User: An isoleucine in a loop, within reach of the binder's sheet, marks this site on an Ig-like domain-containing protein from Eubacteriales.

The target sequence is: MTITLASGKKQVISVTVQKTTVRTTKITGLKSSVTVARNKKLTLKPVISPITSQEKVTYSSSNKKIATVSSSGVITGKKKGTAYITVKSGKIRKKVKVVVMS

The starting minibinder, of 91 residues, is: SNPIVEIVVVIPLSKDGSEATIVLVVVDSEGTQYRDTLSLPASELKSKGLAVLRSHRRKLAERMRAEGTASVLEFAEEIERRFRETVAEIQ

Folding the sequences together gives this model.
């Protein structure tokens, strides 16, 4: 269903019961490498396909002393160096190289 | 600003119907997805499902506020009405 705001902008709203399991088949919207300064943040914005996937998105860092990542995908630079953030949804994984600058 | 162009709520049920998951996805005009998921006993959907949906909405709004997106709250009543109707039809 499409709803038009007073501004003229449109939104599609759907609420459905899903009787079959829908798993993630693809993660896009991620660069192979990103750079973040120490004590600065960068938010990862993965795009999960299909949009109706029921599988949660999780994040992990290869080296939390160099870069950390929150459950919402916010990377914080900690120490100069390189770490890898793994973005996972179901069986699909993507790695993002994080270069932390001084 | 990045207006919201799509809001999706999906309620996956487990094969035996004992578990439900509430998935909220919000997509902005640049194609950015904001999503949150939580599983709960299906028997608790009517009593607790709306609270879970509201929690998802609040978490996503906090992330989207930094990126200039505000319209999720504008449609909260319509989303909640449809959620209640959809859950009521699960039998």
């Amino acid at each position: 269903m499409t709803i038009t705001l007073a501004s003229g902008k449109k939104q599609v709203i759907s609420v459905t019961v899903q009787k079959t399991t829908v798993r993630t088949t693809k993660i896009t919207g991620l660069k192979s490498s990103v750079t973040v300064a120490r004590n600065k943040k960068l938010t990862l914005k993965p795009v999960i396909s299909p949009i109706t996937s029921q599988e949660k998105v999780t994040y992990s860092s290869s080296n939390k002393k160099i870069a950390t990542v929150s459950s919402s995908g916010v990377i914080t630079g900690k120490k100069k160096g390189t770490a890898y953030i793994t973005v996972k949804s179901g069986k699909i994984r993507k790695k993002v190289k994080v270069v932390v600058m001084s | 600003s990045n207006p919201i162009v799509e809001i999706v709520v999906v309620i996956p049920l487990s094969k035996d119907g004992s578990e439900a998951t509430i998935v909220l996805v919000v997509v902005d005009s640049e194609g950015t997805q904001y999503r949150d998921t939580l599983s709960l006993p299906a028997s608790e959907l009517k009593s607790k499902g709306l609270a879970v949906l509201r929690s998802h909405r609040r978490k996503l709004a906090e992330r989207m506020r930094a990126e200039g997106t505000a319209s999720v709250l504008e449609f909260a009543e319509e989303i909640e009405r449809r959620f209640r109707e959809t859950v009521a039809e699960i039998q």

How do they meet?

Advisor: Every structure and binding outcome here is computed, not measured. That isoleucine, target I51, lies against binder V25. The binder's first strand pairs through its backbone with target V12, S14, T16 and Q18. Its third strand meets the target from K45 to S53, and its second helix covers target I3, L5, I13 and V15.

User: What happens with the binder mutations I4A, V8M and R35E?

Advisor: This variant is strongly disfavored by the calculation, which finds no reliable placement for it. In the starting design, I4 contacts target Q11, V8 grazes target S14 and I51, and R35 hydrogen-bonds to the target backbone at I51 and S53. Glutamate cannot donate hydrogen bonds as arginine does, which may matter, but the mutations are not separated.

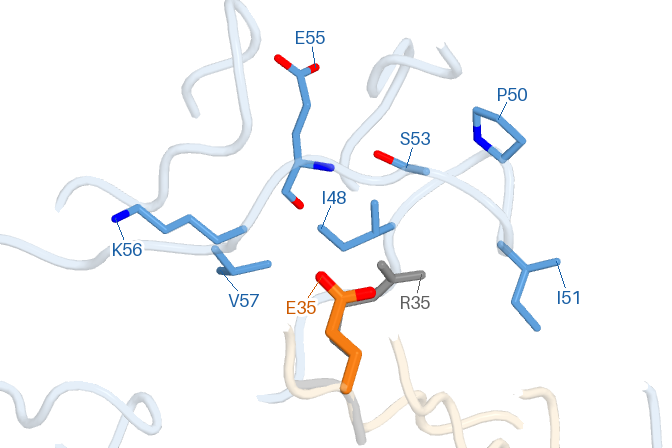
R35E, with the variant laid onto the earlier design's pose, shows the old side chain in gray, the new in orange, and target residues including I48, I51 and S53 in blue. Dashes in these pictures mark polar contacts in a single prediction; only those that persist from model to model count as bonds in the text.

User: What about V25R with I79V?

Advisor: The predicted loss is large, so the start remains the incumbent, the best design so far. On the second strand, R25 keeps the contact with target I51 and adds a hydrogen bond to its backbone, while helical V79 settles against target I13. However, binder Q33 loses its hold on target I48. A long, charged side chain may disturb this patch, though I79V could also contribute.

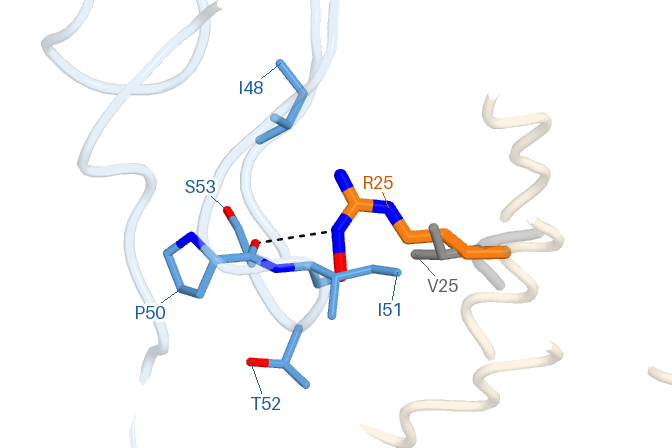
V25R is shown with target I48, I51 and S53.

User: And V5L, R35A and R82M?

Advisor: The modelled interface deteriorates sharply, leaving no trustworthy arrangement. In the incumbent, V5 pairs with target V12 through backbone atoms, which leucine also has. R35 bonds to the target backbone at I51 and S53, and helical R82 does so at target I13. Neither alanine nor methionine offers such side-chain donors, a plausible cause.

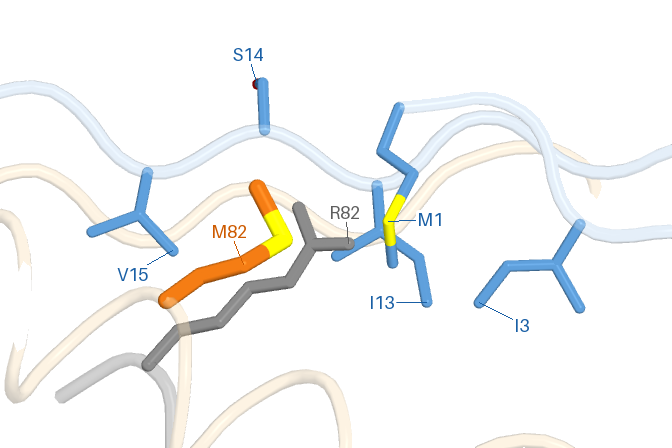
R82M appears beside target M1, I13 and V15.

User: How do P12N and F75D fare?

Advisor: They bring a predicted gain, and this variant becomes the incumbent. On the first strand, P12 simply rests against target Q54. N12 hydrogen-bonds to that glutamine and to the backbone of target T20, and also touches target Q18, so an amide seems to suit this polar corner. On the second helix, F75 covers target I3, L5, Q11 and I13, of which D75 keeps only I3. Neither mutation can be credited alone.

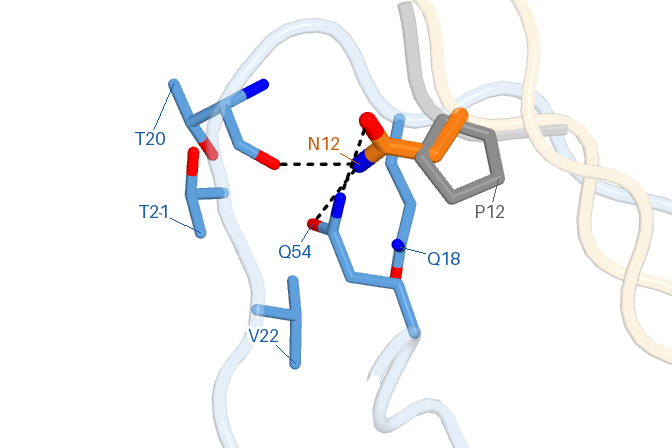
P12N is drawn with target Q18, T20 and Q54.

User: What do T37V and T69A do on that background?

Advisor: The prediction is essentially unchanged, and the incumbent stays. Third-strand residue 37 lies against target K56 as either threonine or the similarly shaped valine, suggesting that its hydroxyl is dispensable. Binder loop residue 69 has no consistent target contact in either form.

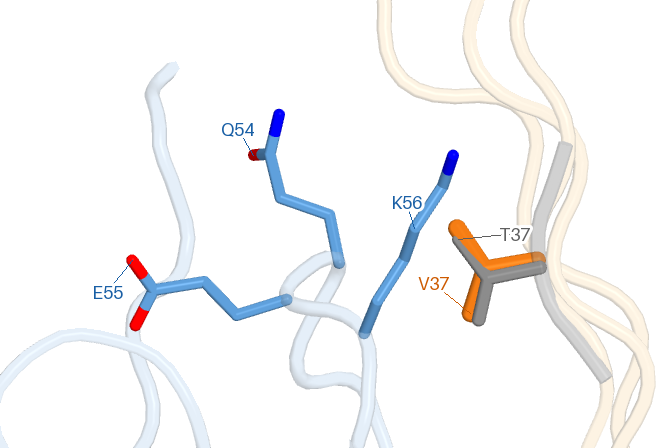
T37V is shown near target Q54, E55 and K56.

User: Suppose T37V comes with L60V and E74D.

Advisor: The calculation has no real preference, so these mutations are not adopted. V37 again meets target K56. Residue 60, on the binder's first helix, makes no lasting contact before or after, and shortening E74 removes a faint touch on target L5. Elsewhere, R35 loses its bond to target S53 while V23 gains contact with target Q54.

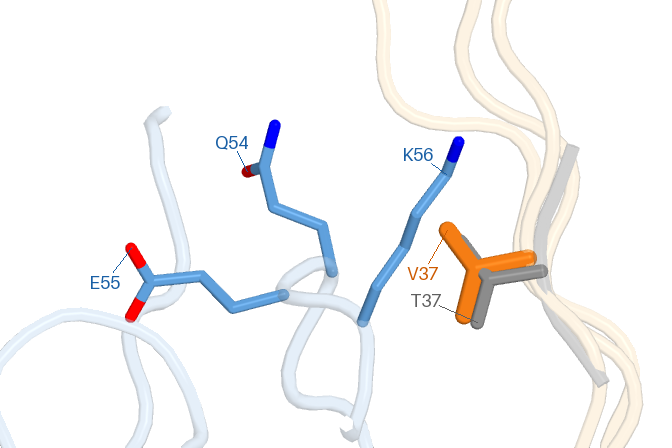
Target Q54, E55 and K56 are drawn around T37V.

User: What of I11R, E74I and F83M?

Advisor: This is a much poorer predicted binder. I11 pairs through its backbone with target T16 and Q18; R11 gives that up and hydrogen-bonds to target T21. Binder V5 and I7 also lose their pairing with target V12, which I4 takes over, suggesting that the strand has slipped out of register. On the second helix, I74 reaches target Q11, and M83, like F83, only brushes target V15.

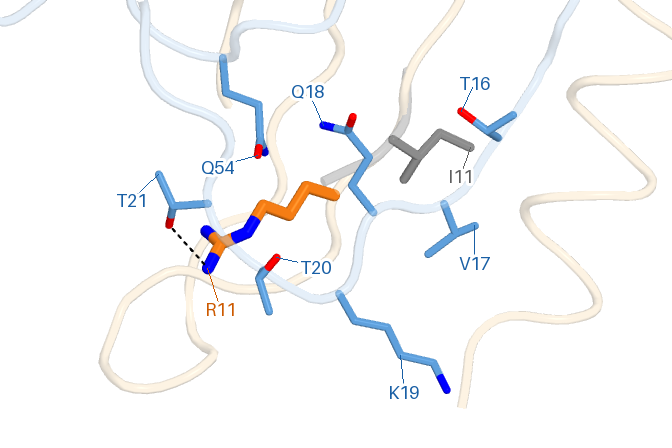
I11R appears with target T16, Q18, T21 and Q54.

User: How does N12H with T37V compare?

Advisor: It comes out about level, and the incumbent stands. H12 still touches target Q18 and Q54, but exchanges asparagine's hydrogen bonds for one to the backbone of target T52. V37 stays against target K56. This corner apparently offers alternative partners to a polar side chain.

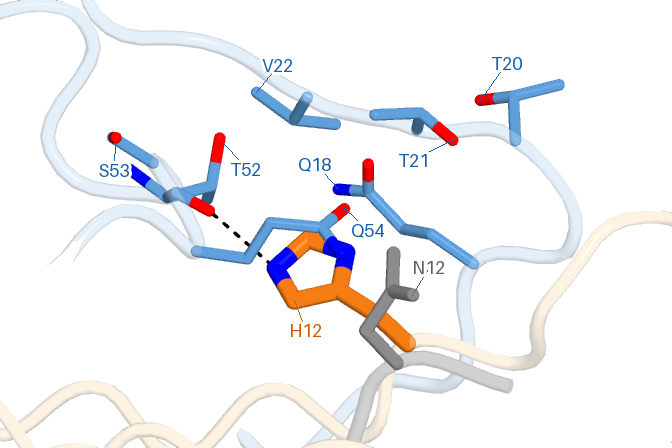
N12H is shown among target Q18, V22, T52 and Q54.

User: And V25A with F83L?

Advisor: The pair is disfavored by the calculation. The contacts do not explain why: A25 still meets target I51, and L83 skims target V15 as F83 does. Both mutations remove hydrophobic bulk, so looser packing at the interface or within the binder is possible.

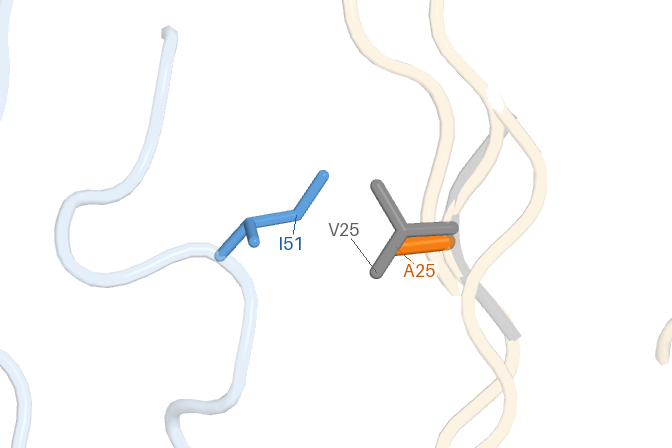
V25A is drawn beside target I51.

User: What follows from N12Q and E67L?

Advisor: The modelled interface holds steady, and neither is carried forward. The longer amide of Q12 hydrogen-bonds to target Q18 and to the target backbone at Q18, T20 and V22. On the first helix, L67 keeps contact with target T43 but loses the salt bridge to target K45. Either that bridge matters little, or the mutations offset each other.

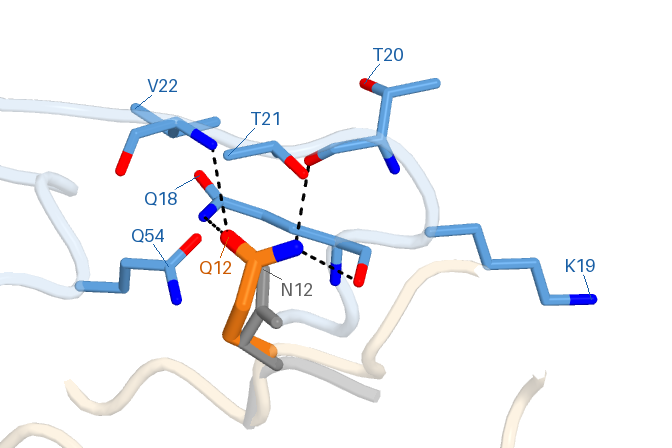
N12Q appears with target Q18, T20, V22 and Q54.

User: What about R57I, L60V and E74D?

Advisor: The modelled interface improves, making this the new incumbent. None of the new side chains consistently touches the target, so direct contacts do not explain it. Elsewhere, D75 gains a hydrogen bond to target Q11, I4 loses one to it, and E78 and R82 close onto target I13. Since L60V and E74D are neutral alongside T37V, R57I on the first helix is a likely contributor, perhaps by shifting the helices, but it is never tested alone.

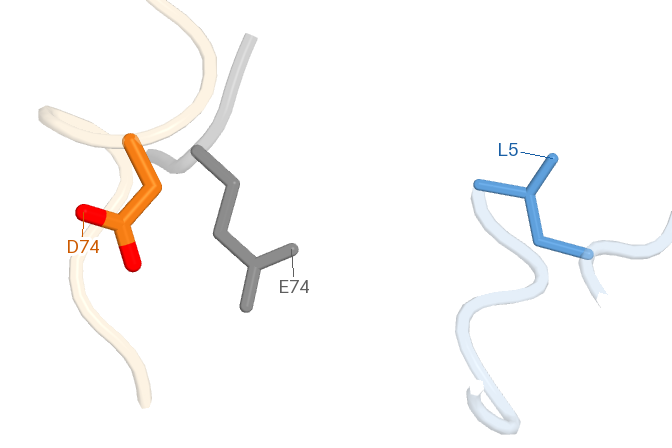
E74D is shown with target L5.

User: How do I11L, L13Q and R35Y turn out?

Advisor: They give a large predicted loss. Binder residues 11 and 13 keep their backbone pairing, but both lose contact with the hydrophobic target V17. Y35 lies against target I48 and V57 and bonds to target Y59, yet lacks arginine's bonds to the target backbone at I51 and S53. Strand pairing alone seems insufficient.

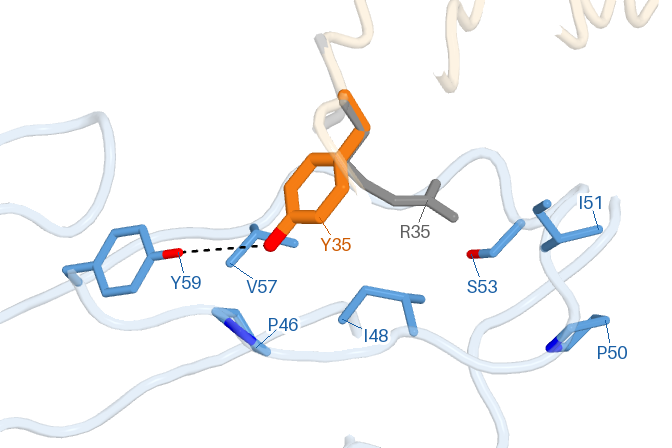
R35Y is drawn with target I48, I51, S53, V57 and Y59.

User: And Q33I, R63S and F83G?

Advisor: The calculation heavily disfavors this variant and cannot dock it with confidence. In the incumbent, Q33 rests on target V47 and I48 and bonds to the latter's backbone, R63 meets target S72, and F83 hardly reaches target V15. Isoleucine's side chain cannot make that bond, serine is short, and glycine may destabilize the second helix. Any of these could contribute.

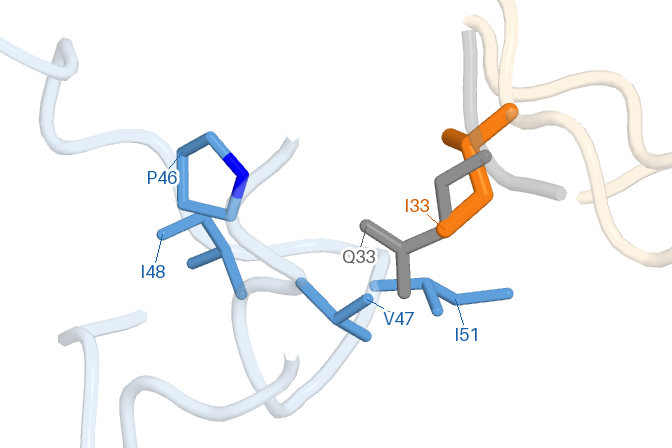
Q33I appears beside target V47, I48 and I51.

User: What does V8I with D75Q do?

Advisor: There is no appreciable predicted change, and the incumbent remains. The larger I8 turns a glancing contact with target I51 into a fuller one, while Q75 touches target Q11 without aspartate's hydrogen bond. R35 also loses its bond to target S53. These changes may be minor or may cancel.

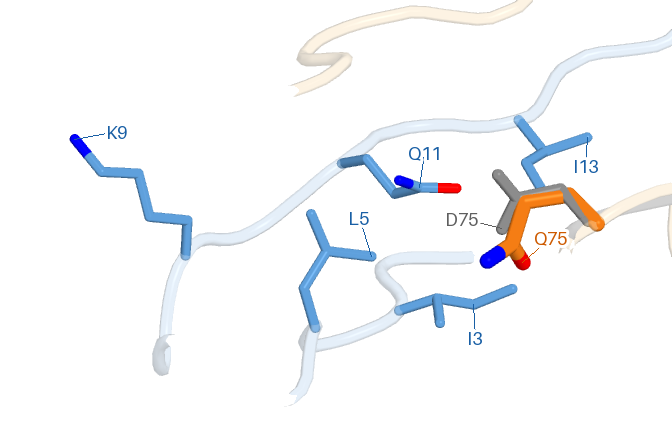
D75Q is shown near target I3, L5, Q11 and I13.

User: What about N12S, Q33M and R35Y?

Advisor: The result is a far poorer predicted binder, with no dependable binding geometry. All three original side chains hydrogen-bond to the target backbone: N12 at target T20, Q33 at target I48, and R35 at target I51 and S53. Replacing them together probably removes too much anchoring.

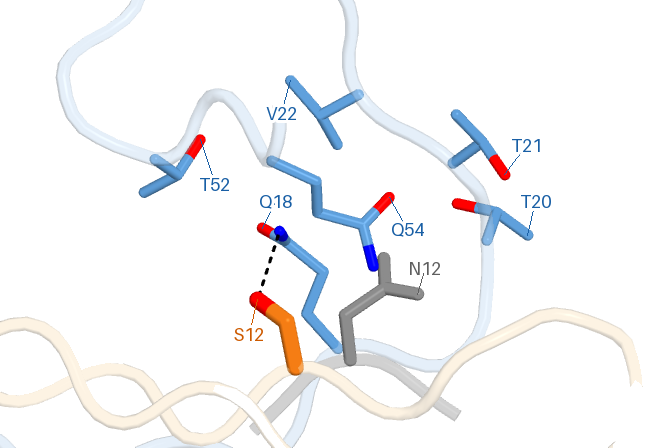
N12S is drawn with target Q18, T20 and Q54.

User: And N12P, T37V and D75F?

Advisor: The modelled interface deteriorates. P12 retains contact with target Q54 but none of asparagine's hydrogen bonds, and F75 trades the bond to target Q11 for contact with target I13. V37 still meets target K56. Because T37V otherwise appears in neutral variants, the return to the starting residues is the likelier cause.

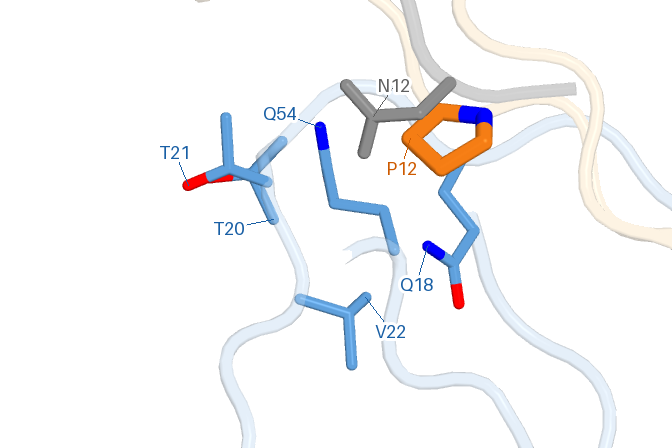
N12P appears near target Q18, T20 and Q54.

User: How does E6Q with R82L compare?

Advisor: The calculation rates it about equal, so the incumbent is kept. First-strand residue 6 only grazes the target either way. L82 loses arginine's bond to the backbone of target I13 and its contact with target V15, but lies against target M1 and I13. Hydrophobic contact may be enough here.

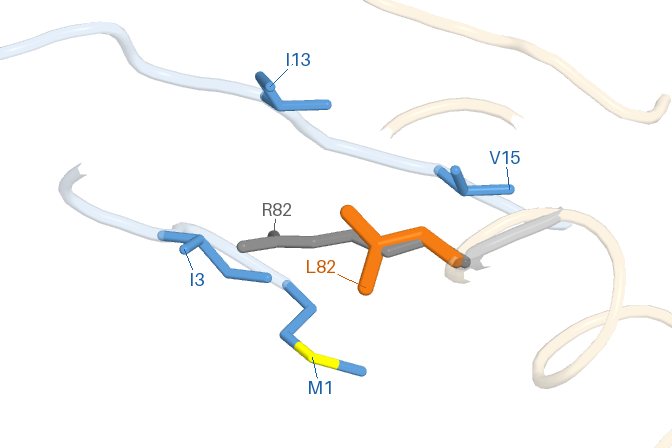
R82L is shown with target M1, I13 and V15.

User: Which design is best overall?

Advisor: The incumbent carrying P12N, R57I, L60V, E74D and F75D is a far better predicted binder than the start, with a confidently modelled interface.

Its sequence is: SNPIVEIVVVINLSKDGSEATIVLVVVDSEGTQYRDTLSLPASELKSKGLAVLRSHIRKVAERMRAEGTASVLDDAEEIERRFRETVAEIQ

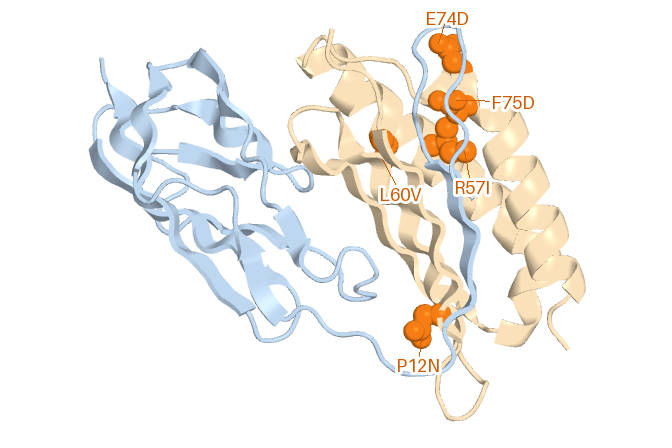
The whole final complex shows the target in pale blue and the binder in pale orange, with side chains that differ from the start as orange spheres.

User: What does this target want from a binder?

Advisor: The predictions favor a strand held in register, with binder V5, I7, V9, I11 and L13 pairing along target V12 to Q18 and hydrophobic side chains covering target I13, V15 and V17. At binder position 12 they favor a polar side chain that reaches the target backbone: asparagine, with histidine and glutamine comparable in their variants. Around target I48 and I51, they favor binder V25 for nonpolar contact and Q33 and R35 for hydrogen bonds.

Binder positions 37, 67 and 82 appear more tolerant, and position 75 need not be aromatic. Positions without direct contact, such as binder 57, also deserve attention. The calculation disfavors variants that replace R35 or Q33, put arginine at binder position 11 or 25, lose contact with target V17, or shrink binder F83. Those mutations always come with others, so each individual warning is an inference.